# Shaping a nanobody against a response regulator

The target is a response regulator transcription factor from a Chloroflexota bacterium, possibly just one domain of it. The binding site is a largely helical surface bordered by loops, with small residues at its center and charged ones around them.

Target sequence: MRIVVADGNRATRYGVSAALRDEPDMAIVGEAEDGYAAIRLAQDLRPDVLVVDLSLARIRGLDVIRELAAALPQIRILVFSNETRLRADAFREGAAAFVTKDSREEKLLSEIRRVTAPTHSSASIVGRAMQP

Starting nanobody (VHH): QVQLVETGGGLVQPGGSLRLSCTASGFTISGFLMTWYRQAPGKQRELVAVITSSGSTTNYTDSVRGRFTISRDNTKNMVYLQMNSLKPEDTAVYYCNVLSDESWGQGTQVTVSS

In silico complex, binder last:
Amino acid sequence: MRIVVADGNRATRYGVSAALRDEPDMAIVGEAEDGYAAIRLAQDLRPDVLVVDLSLARIRGLDVIRELAAALPQIRILVFSNETRLRADAFREGAAAFVTKDSREEKLLSEIRRVTAPTHSSASIVGRAMQP
Amino acid sequence: QVQLVETGGGLVQPGGSLRLSCTASGFTISGFLMTWYRQAPGKQRELVAVITSSGSTTNYTDSVRGRFTISRDNTKNMVYLQMNSLKPEDTAVYYCNVLSDESWGQGTQVTVSS
Repeated sequence: MRIVVADGNRATRYGVSAALRDEPDMAIVGEAEDGYAAIRLAQDLRPDVLVVDLSLARIRGLDVIRELAAALPQIRILVFSNETRLRADAFREGAAAFVTKDSREEKLLSEIRRVTAPTHSSASIVGRAMQP
Repeated sequence: QVQLVETGGGLVQPGGSLRLSCTASGFTISGFLMTWYRQAPGKQRELVAVITSSGSTTNYTDSVRGRFTISRDNTKNMVYLQMNSLKPEDTAVYYCNVLSDESWGQGTQVTVSS
């Protein structure tokens, strides 16, 4: 799995980098410190997963999710944020998962694997999480 | 009640060493990424080091790499920061925490002065 991490907080980027370094099936291919860089790296690198904070500078995290869900729906978006009041909004905009930064390390890793796991249904169904 | 208590700070001369300890109560650190931060007067709190839940992987800010070592003892619910070759710019209040949280302890003062 090829992963881009987008977070303005150095502790988060360093922590996620350390956690993923131990995982043989995961690789960080890019890091972004703001929403503009997050979109650019997603477009240039086409990762399997974007791990994104909601409090990004320049372009806010919810706007990054909306833009990428429309333009590059194959990228799975995992929100890594303590902005829990925005959880429903994040899923509405196209996030595949939401993990809080005070979660256990295993929760982050398992959710990354879950959102990239093959499905038995059609993978072309974009936005189906918004349907009954 | 969840608490993180930092100890081991003090006054040292440049080139000296200190070992900081962080004791957690009210939760078990053994599944969490843990961090050390520091805050110098008039500055924002900054990352010093991070360690994975198992202790197998660490990361450091560039200014302390090679001088500081973060470690953990999950059986004692503790995190440590060994600080060697201390410099005046390391003077700060040091805090431990989970990866990102809004709740902070009192911290422990480290003062490096000749």

Numbering runs sequentially along each chain rather than following an antibody scheme. All structures and binding effects here are computed, and none has been tested by experiment.

At the start, the binder's CDR1 loop meets target G15 and the stretch from D102 to E105. CDR2 follows the target helix from Y14 to D22 and also reaches E105, while CDR3 touches target T12 and F80. Framework residues cover target R10, A11 and Y14. Every edit is to the binder, and each mutant is built from and compared with the best design so far.

## 1. T57I

Problem: In CDR2, T57 touches target A18 and R21 and hydrogen-bonds to D22. What does isoleucine do here?

Solution: T57I makes predicted binding much weaker. Isoleucine touches the same target residues but has no hydroxyl to bond with D22, which probably explains the loss. The starting design stays.

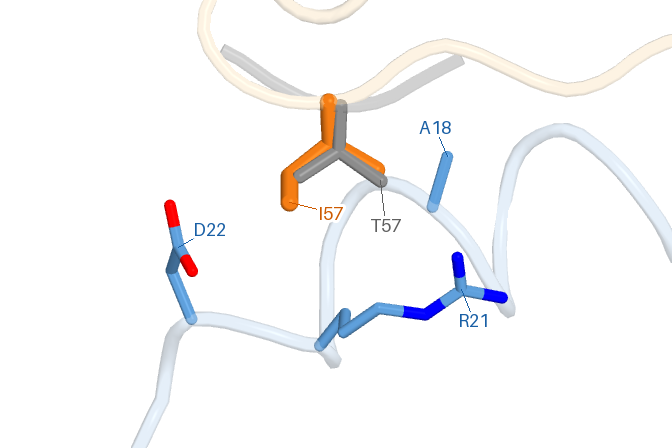
T57I is shown with the old side chain gray, the new one orange, and target A18, R21 and D22 blue. These views use one predicted model apiece and draw its polar contacts as dashes; the text follows the consensus of the predictions, so the two can differ.

## 2. F32R and L33Y

Problem: How does CDR1 respond when neighboring hydrophobic residues become arginine and tyrosine?

Solution: F32R with L33Y comes out far behind in the prediction. Originally F32 lies against target D102, S103 and R104, and L33 against G15 and E105. The mutant cannot be placed reliably on the target, so its contacts are unknown and neither edit can be singled out.

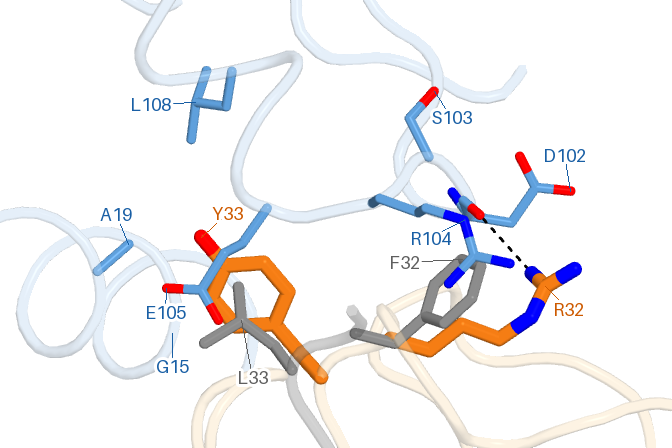
F32R and L33Y appear near target G15, A19 and D102 to E105.

## 3. F32L and T52M

Problem: What if CDR1 loses the F32 ring while T52, a CDR2 residue touching target A18, becomes methionine?

Solution: Predicted binding is greatly reduced by F32L with T52M, and no dependable complex emerges. Leucine may cover target D102 to R104 less well, or the long methionine may crowd the helix.

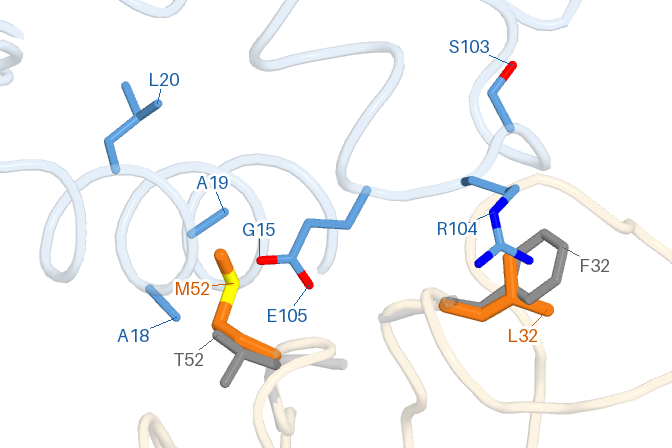
F32L and T52M are overlaid on the earlier pose, with target A18, A19, S103 and R104.

## 4. S53R

Problem: S53 in CDR2 hydrogen-bonds to target E105 through both backbone and side chain. How does a positive residue fare beside this glutamate?

Solution: With S53R, predicted binding is much weaker. Arginine still touches target E105 and keeps the backbone bond, but the side-chain bond disappears. Neither the opposite charge nor a new bond from binder T52 to target D22 seems to compensate for serine's hydroxyl.

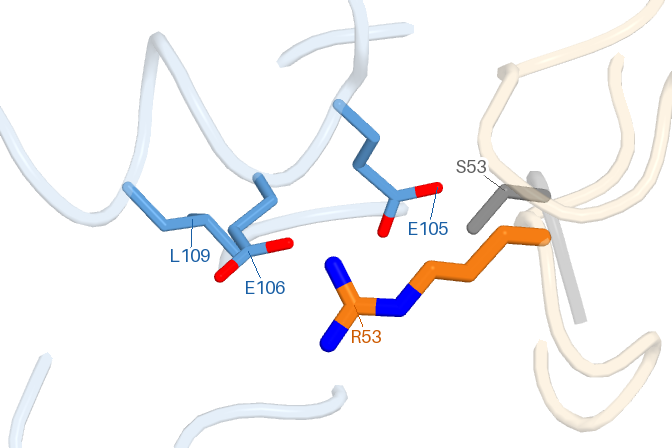
S53R is drawn with target E105, E106 and L109.

## 5. T57S

Problem: What happens when position 57 keeps its hydroxyl but loses its methyl group?

Solution: T57S comes out ahead in the prediction and becomes the best design so far. Serine retains the contact with target A18 and the bond to D22, but no longer touches R21. Alongside T57I, this suggests that the hydroxyl matters more than bulk, although the contacts do not explain the gain itself.

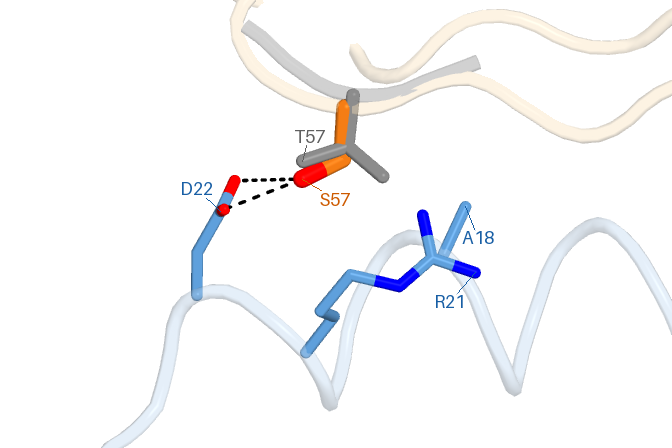
T57S is shown beside target A18, R21 and D22.

## 6. L33F

Problem: With S57 carried forward, what does an aromatic ring do at CDR1 position 33?

Solution: L33F leaves predicted binding essentially unchanged and is not kept. Phenylalanine preserves leucine's contacts with target G15 and E105 and adds A19. Binder T52 also reaches A19, and S57 bonds to the backbone of target A18. The small glycine and alanine apparently leave room for a ring, but extra contacts need not bring an advantage.

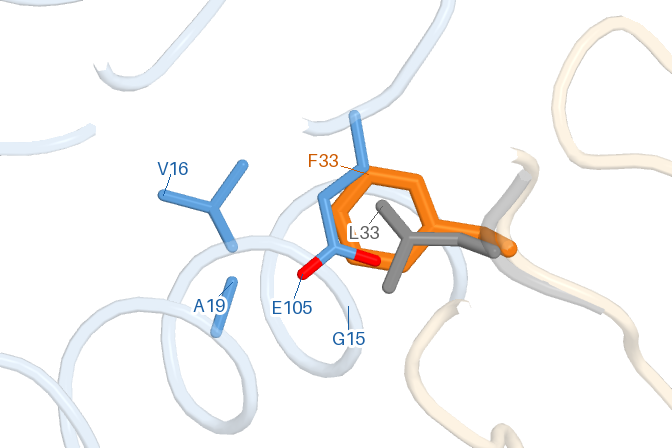
L33F appears with target G15, V16, A19 and E105.

## 7. F32Y and L33F

Problem: What if the same ring is paired with tyrosine at position 32?

Solution: F32Y with L33F comes out about level in the prediction, so neither is adopted. Y32 touches target S103 and R104, as F32 now does. Binder F33 and T52 gain target A19, while the framework loses Y37's contact with target A11 and T61's hydrogen bond to target R10.

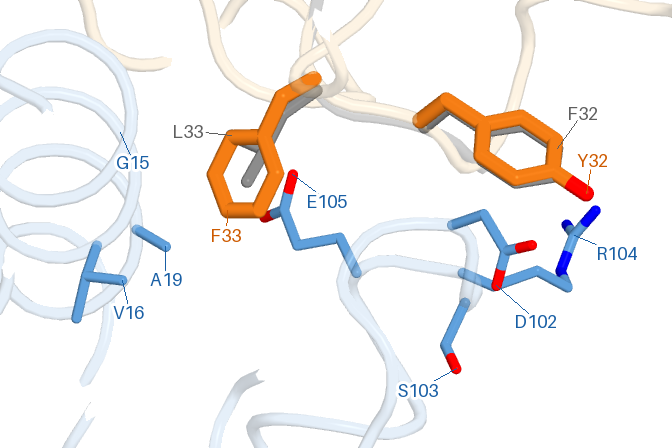
F32Y and L33F are drawn with target G15, A19, S103, R104 and E105.

## 8. F32Y and E102S

Problem: How does that tyrosine combine with removing a negative charge from CDR3?

Solution: Predicted binding is about the same with F32Y and E102S, and both are set aside. Y32 maintains the contacts with target S103 and R104. Binder E102 only grazes target N82 and serine makes no lasting contact, so little seems to be at stake there.

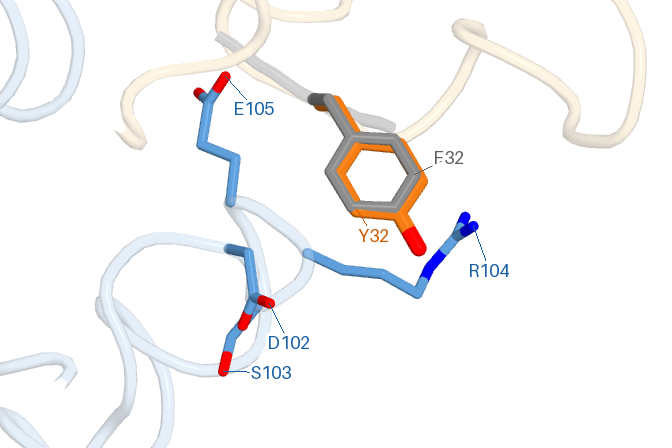
F32Y is shown near target D102 to E105.

## 9. F32Y

Problem: What does the tyrosine do alone?

Solution: F32Y leaves predicted binding practically unchanged, and F32 stays. Either ring rests against target S103 and R104, and the added hydroxyl finds no evident partner.

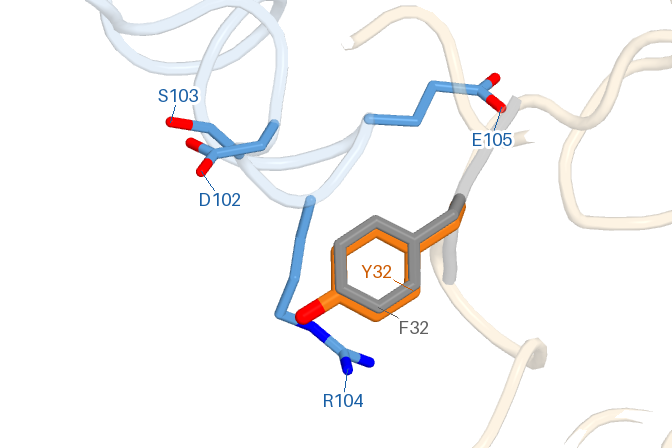
F32Y appears beside target D102, S103, R104 and E105.

## 10. G31R and S53T

Problem: Binder G31 in CDR1 bonds backbone to backbone with target E105, which S53 also holds. What follows when both binder residues grow?

Solution: G31R with S53T falls far behind in the prediction, without a trustworthy binding pose. Replacing glycine may restrict the loop's shape, or threonine's methyl may disturb the fit at target E105. The pair does not separate these possibilities.

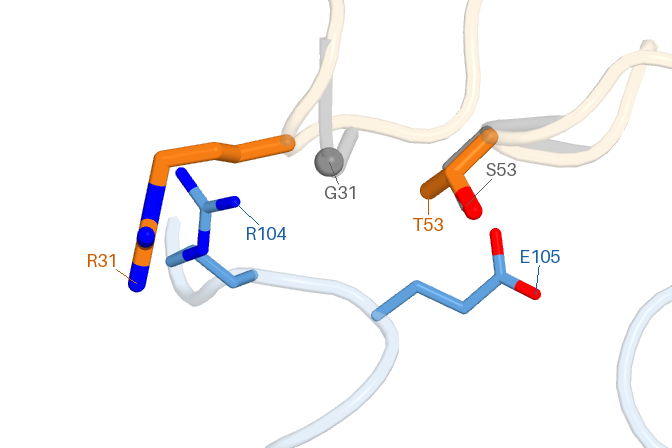
G31R and S53T are overlaid on the earlier pose, with target R104 and E105.

## 11. L33F and D101P

Problem: What results from combining phenylalanine at 33 with a proline in CDR3?

Solution: Predicted binding is improved by L33F with D101P, and both join S57 in the best design so far. Binder F33 and T52 again reach target A19. D101 only brushes target N9 and proline has no stable contact, but neighboring binder S100 now meets target K101. The framework contacts from Y37 and T61 to target A11 and R10 are lost.

Because L33F alone makes little difference, proline appears to contribute, either by itself or together with F33. It may stiffen CDR3 in a useful shape.

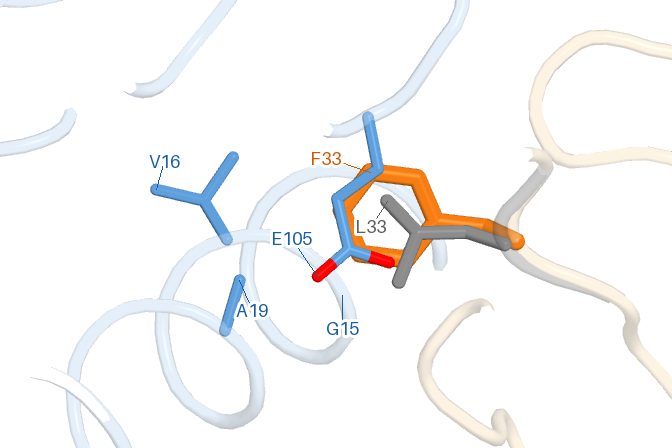
L33F is drawn beside target G15, V16, A19 and E105.

## 12. F33L and L99W

Problem: What if position 33 returns to leucine while L99 in CDR3 becomes tryptophan?

Solution: F33L with L99W makes predicted binding far weaker. Position 99 keeps target F80 but trades A11 and T12 for G15, V16 and L108. Position 33 keeps target G15 and loses A19 and E105. Binder V50 and T52 lose target G15 and A19, respectively, although T61 regains its bond to R10. The bulky tryptophan may displace its neighbors, but the reversion could also contribute.

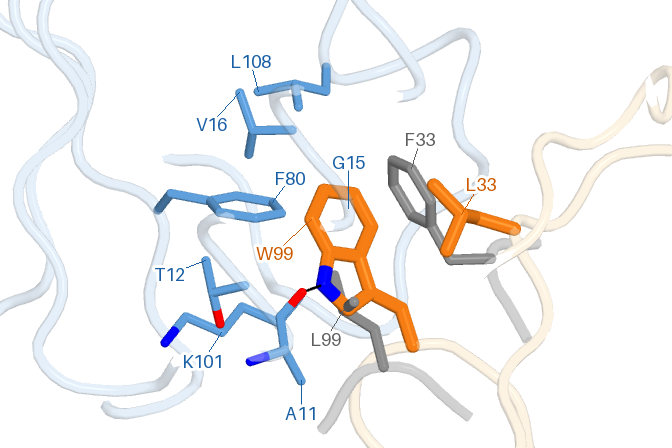
F33L and L99W appear with target A11, T12, G15, V16, F80 and L108.

## 13. F32Y and T52D

Problem: Binder T52 now lies against target A18 and A19. How does aspartate fare there, alongside tyrosine at 32?

Solution: F32Y with T52D sharply reduces predicted binding and leaves the pose uncertain. F32Y alone is neutral in an earlier background, so suspicion falls on T52D. It would put a negative charge against nonpolar alanines and near target D22.

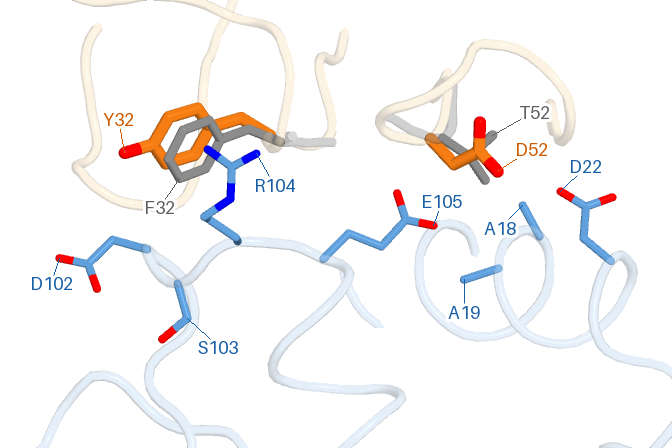
F32Y and T52D are overlaid on the earlier pose, with target A18, A19, D22, S103 and R104.

## 14. S53K

Problem: What does a flexible, positive lysine do opposite target E105?

Solution: S53K comes out far behind in the prediction. No reliable complex is modeled to show anything replacing serine's hydrogen bonds. As with arginine, charge seems a poor substitute for a short, well-placed hydroxyl.

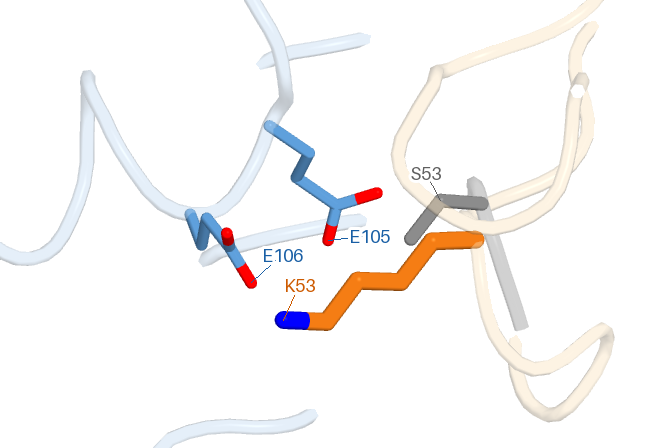
S53K is shown with target E105 and E106.

## 15. F32W and S57Y

Problem: How do larger aromatic side chains at 32 and 57 affect the design?

Solution: Predicted binding is much weaker with F32W and S57Y, and the binder's placement is unresolved. Tyrosine's hydroxyl probably extends too far to reproduce serine's bond to target D22. Tryptophan may also fit poorly against target S103 and R104.

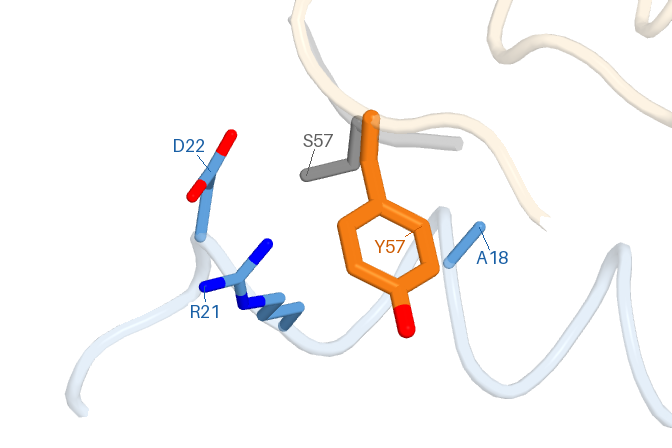
S57Y appears near target A18, R21 and D22.

## 16. T35L and L99I

Problem: What happens with leucine at the end of CDR1 and a differently branched side chain at 99?

Solution: T35L with L99I leaves predicted binding roughly unchanged, and neither is kept. Position 35 goes from a glancing to a fuller contact with target A11. Position 99 leaves target A11, T12 and F80 for K101. A gain and a loss may cancel, or both effects may be small.

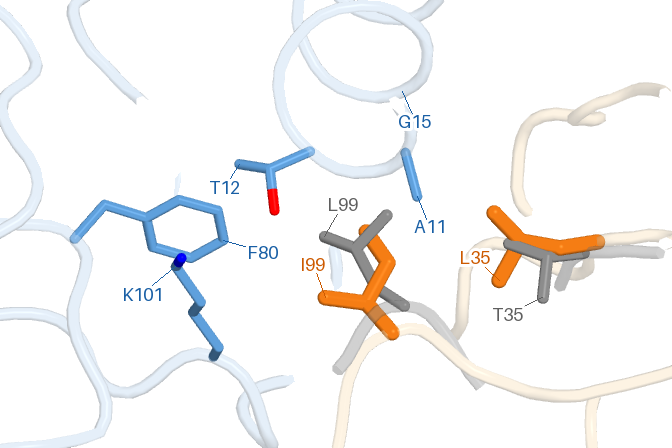
T35L and L99I are drawn with target A11, T12, F80 and K101.

## 17. S53V

Problem: How does a compact, nonpolar residue behave at 53?

Solution: S53V greatly reduces predicted binding, and no convincing pose is found. Valine's side chain cannot hydrogen-bond to target E105, which suggests that modest size alone is insufficient here.

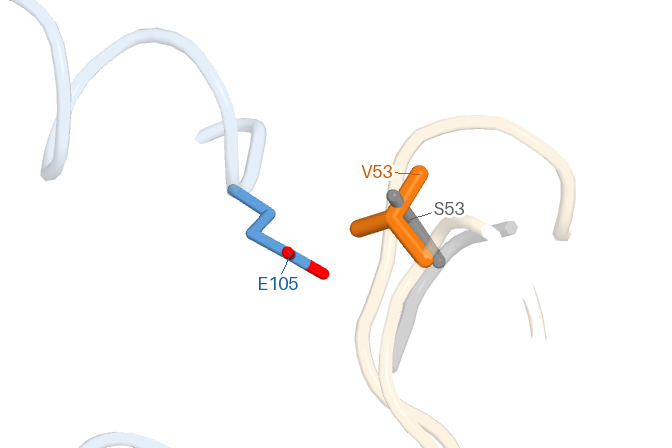
S53V is overlaid on the earlier pose beside target E105.

## 18. S53R

Problem: What does arginine at 53 do with F33, S57 and P101 in place?

Solution: S53R again comes out far behind in the prediction, this time without a settled pose. The preference for serine persists in this background, plausibly because of its close bonding to target E105.

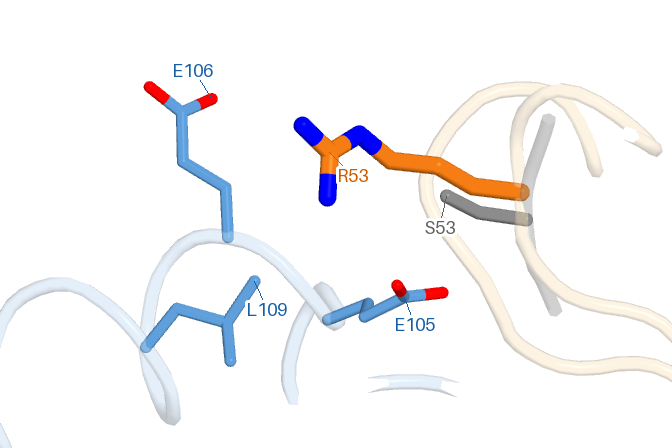
S53R appears with target E105, E106 and L109.

## What this target wants from a binder

The best design overall carries L33F, T57S and D101P, and its predicted binding is much stronger than that of the starting design.

Final sequence: QVQLVETGGGLVQPGGSLRLSCTASGFTISGFFMTWYRQAPGKQRELVAVITSSGSSTNYTDSVRGRFTISRDNTKNMVYLQMNSLKPEDTAVYYCNVLSPESWGQGTQVTVSS

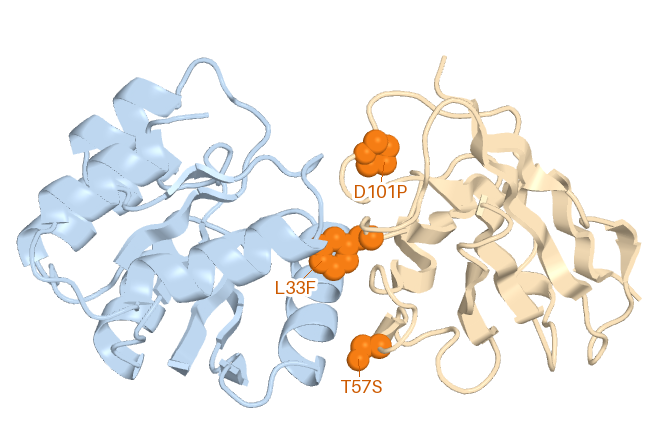
The final complex shows the target in pale blue and the binder in pale orange, with changed side chains as orange spheres.

The predictions favor small hydroxyl side chains facing the target's acidic residues. In the confidently modeled final interface, binder S53 and the G31 backbone hold target E105, while S56 and S57 bond to target D22. Binder T58 and N59 add hydrogen bonds to target R21, and N59 also bonds to the backbone of target Y14.

Elsewhere, they favor uncharged, mostly hydrophobic coverage. Phenylalanine or tyrosine at 32 suits target S103 and R104, and F33 fits over target G15 and A19, with a predicted gain seen only alongside P101. Binder L47, V50 and T52 line the target helix, L99 meets target A11, T12 and F80, and S100 bonds to target N82.

The clearest things to avoid, by these predictions, are long positive residues or valine at 53 and isoleucine at 57. Paired edits also warn, less conclusively, against replacing G31, methionine or aspartate at 52, tyrosine at 57 and tryptophan at 99.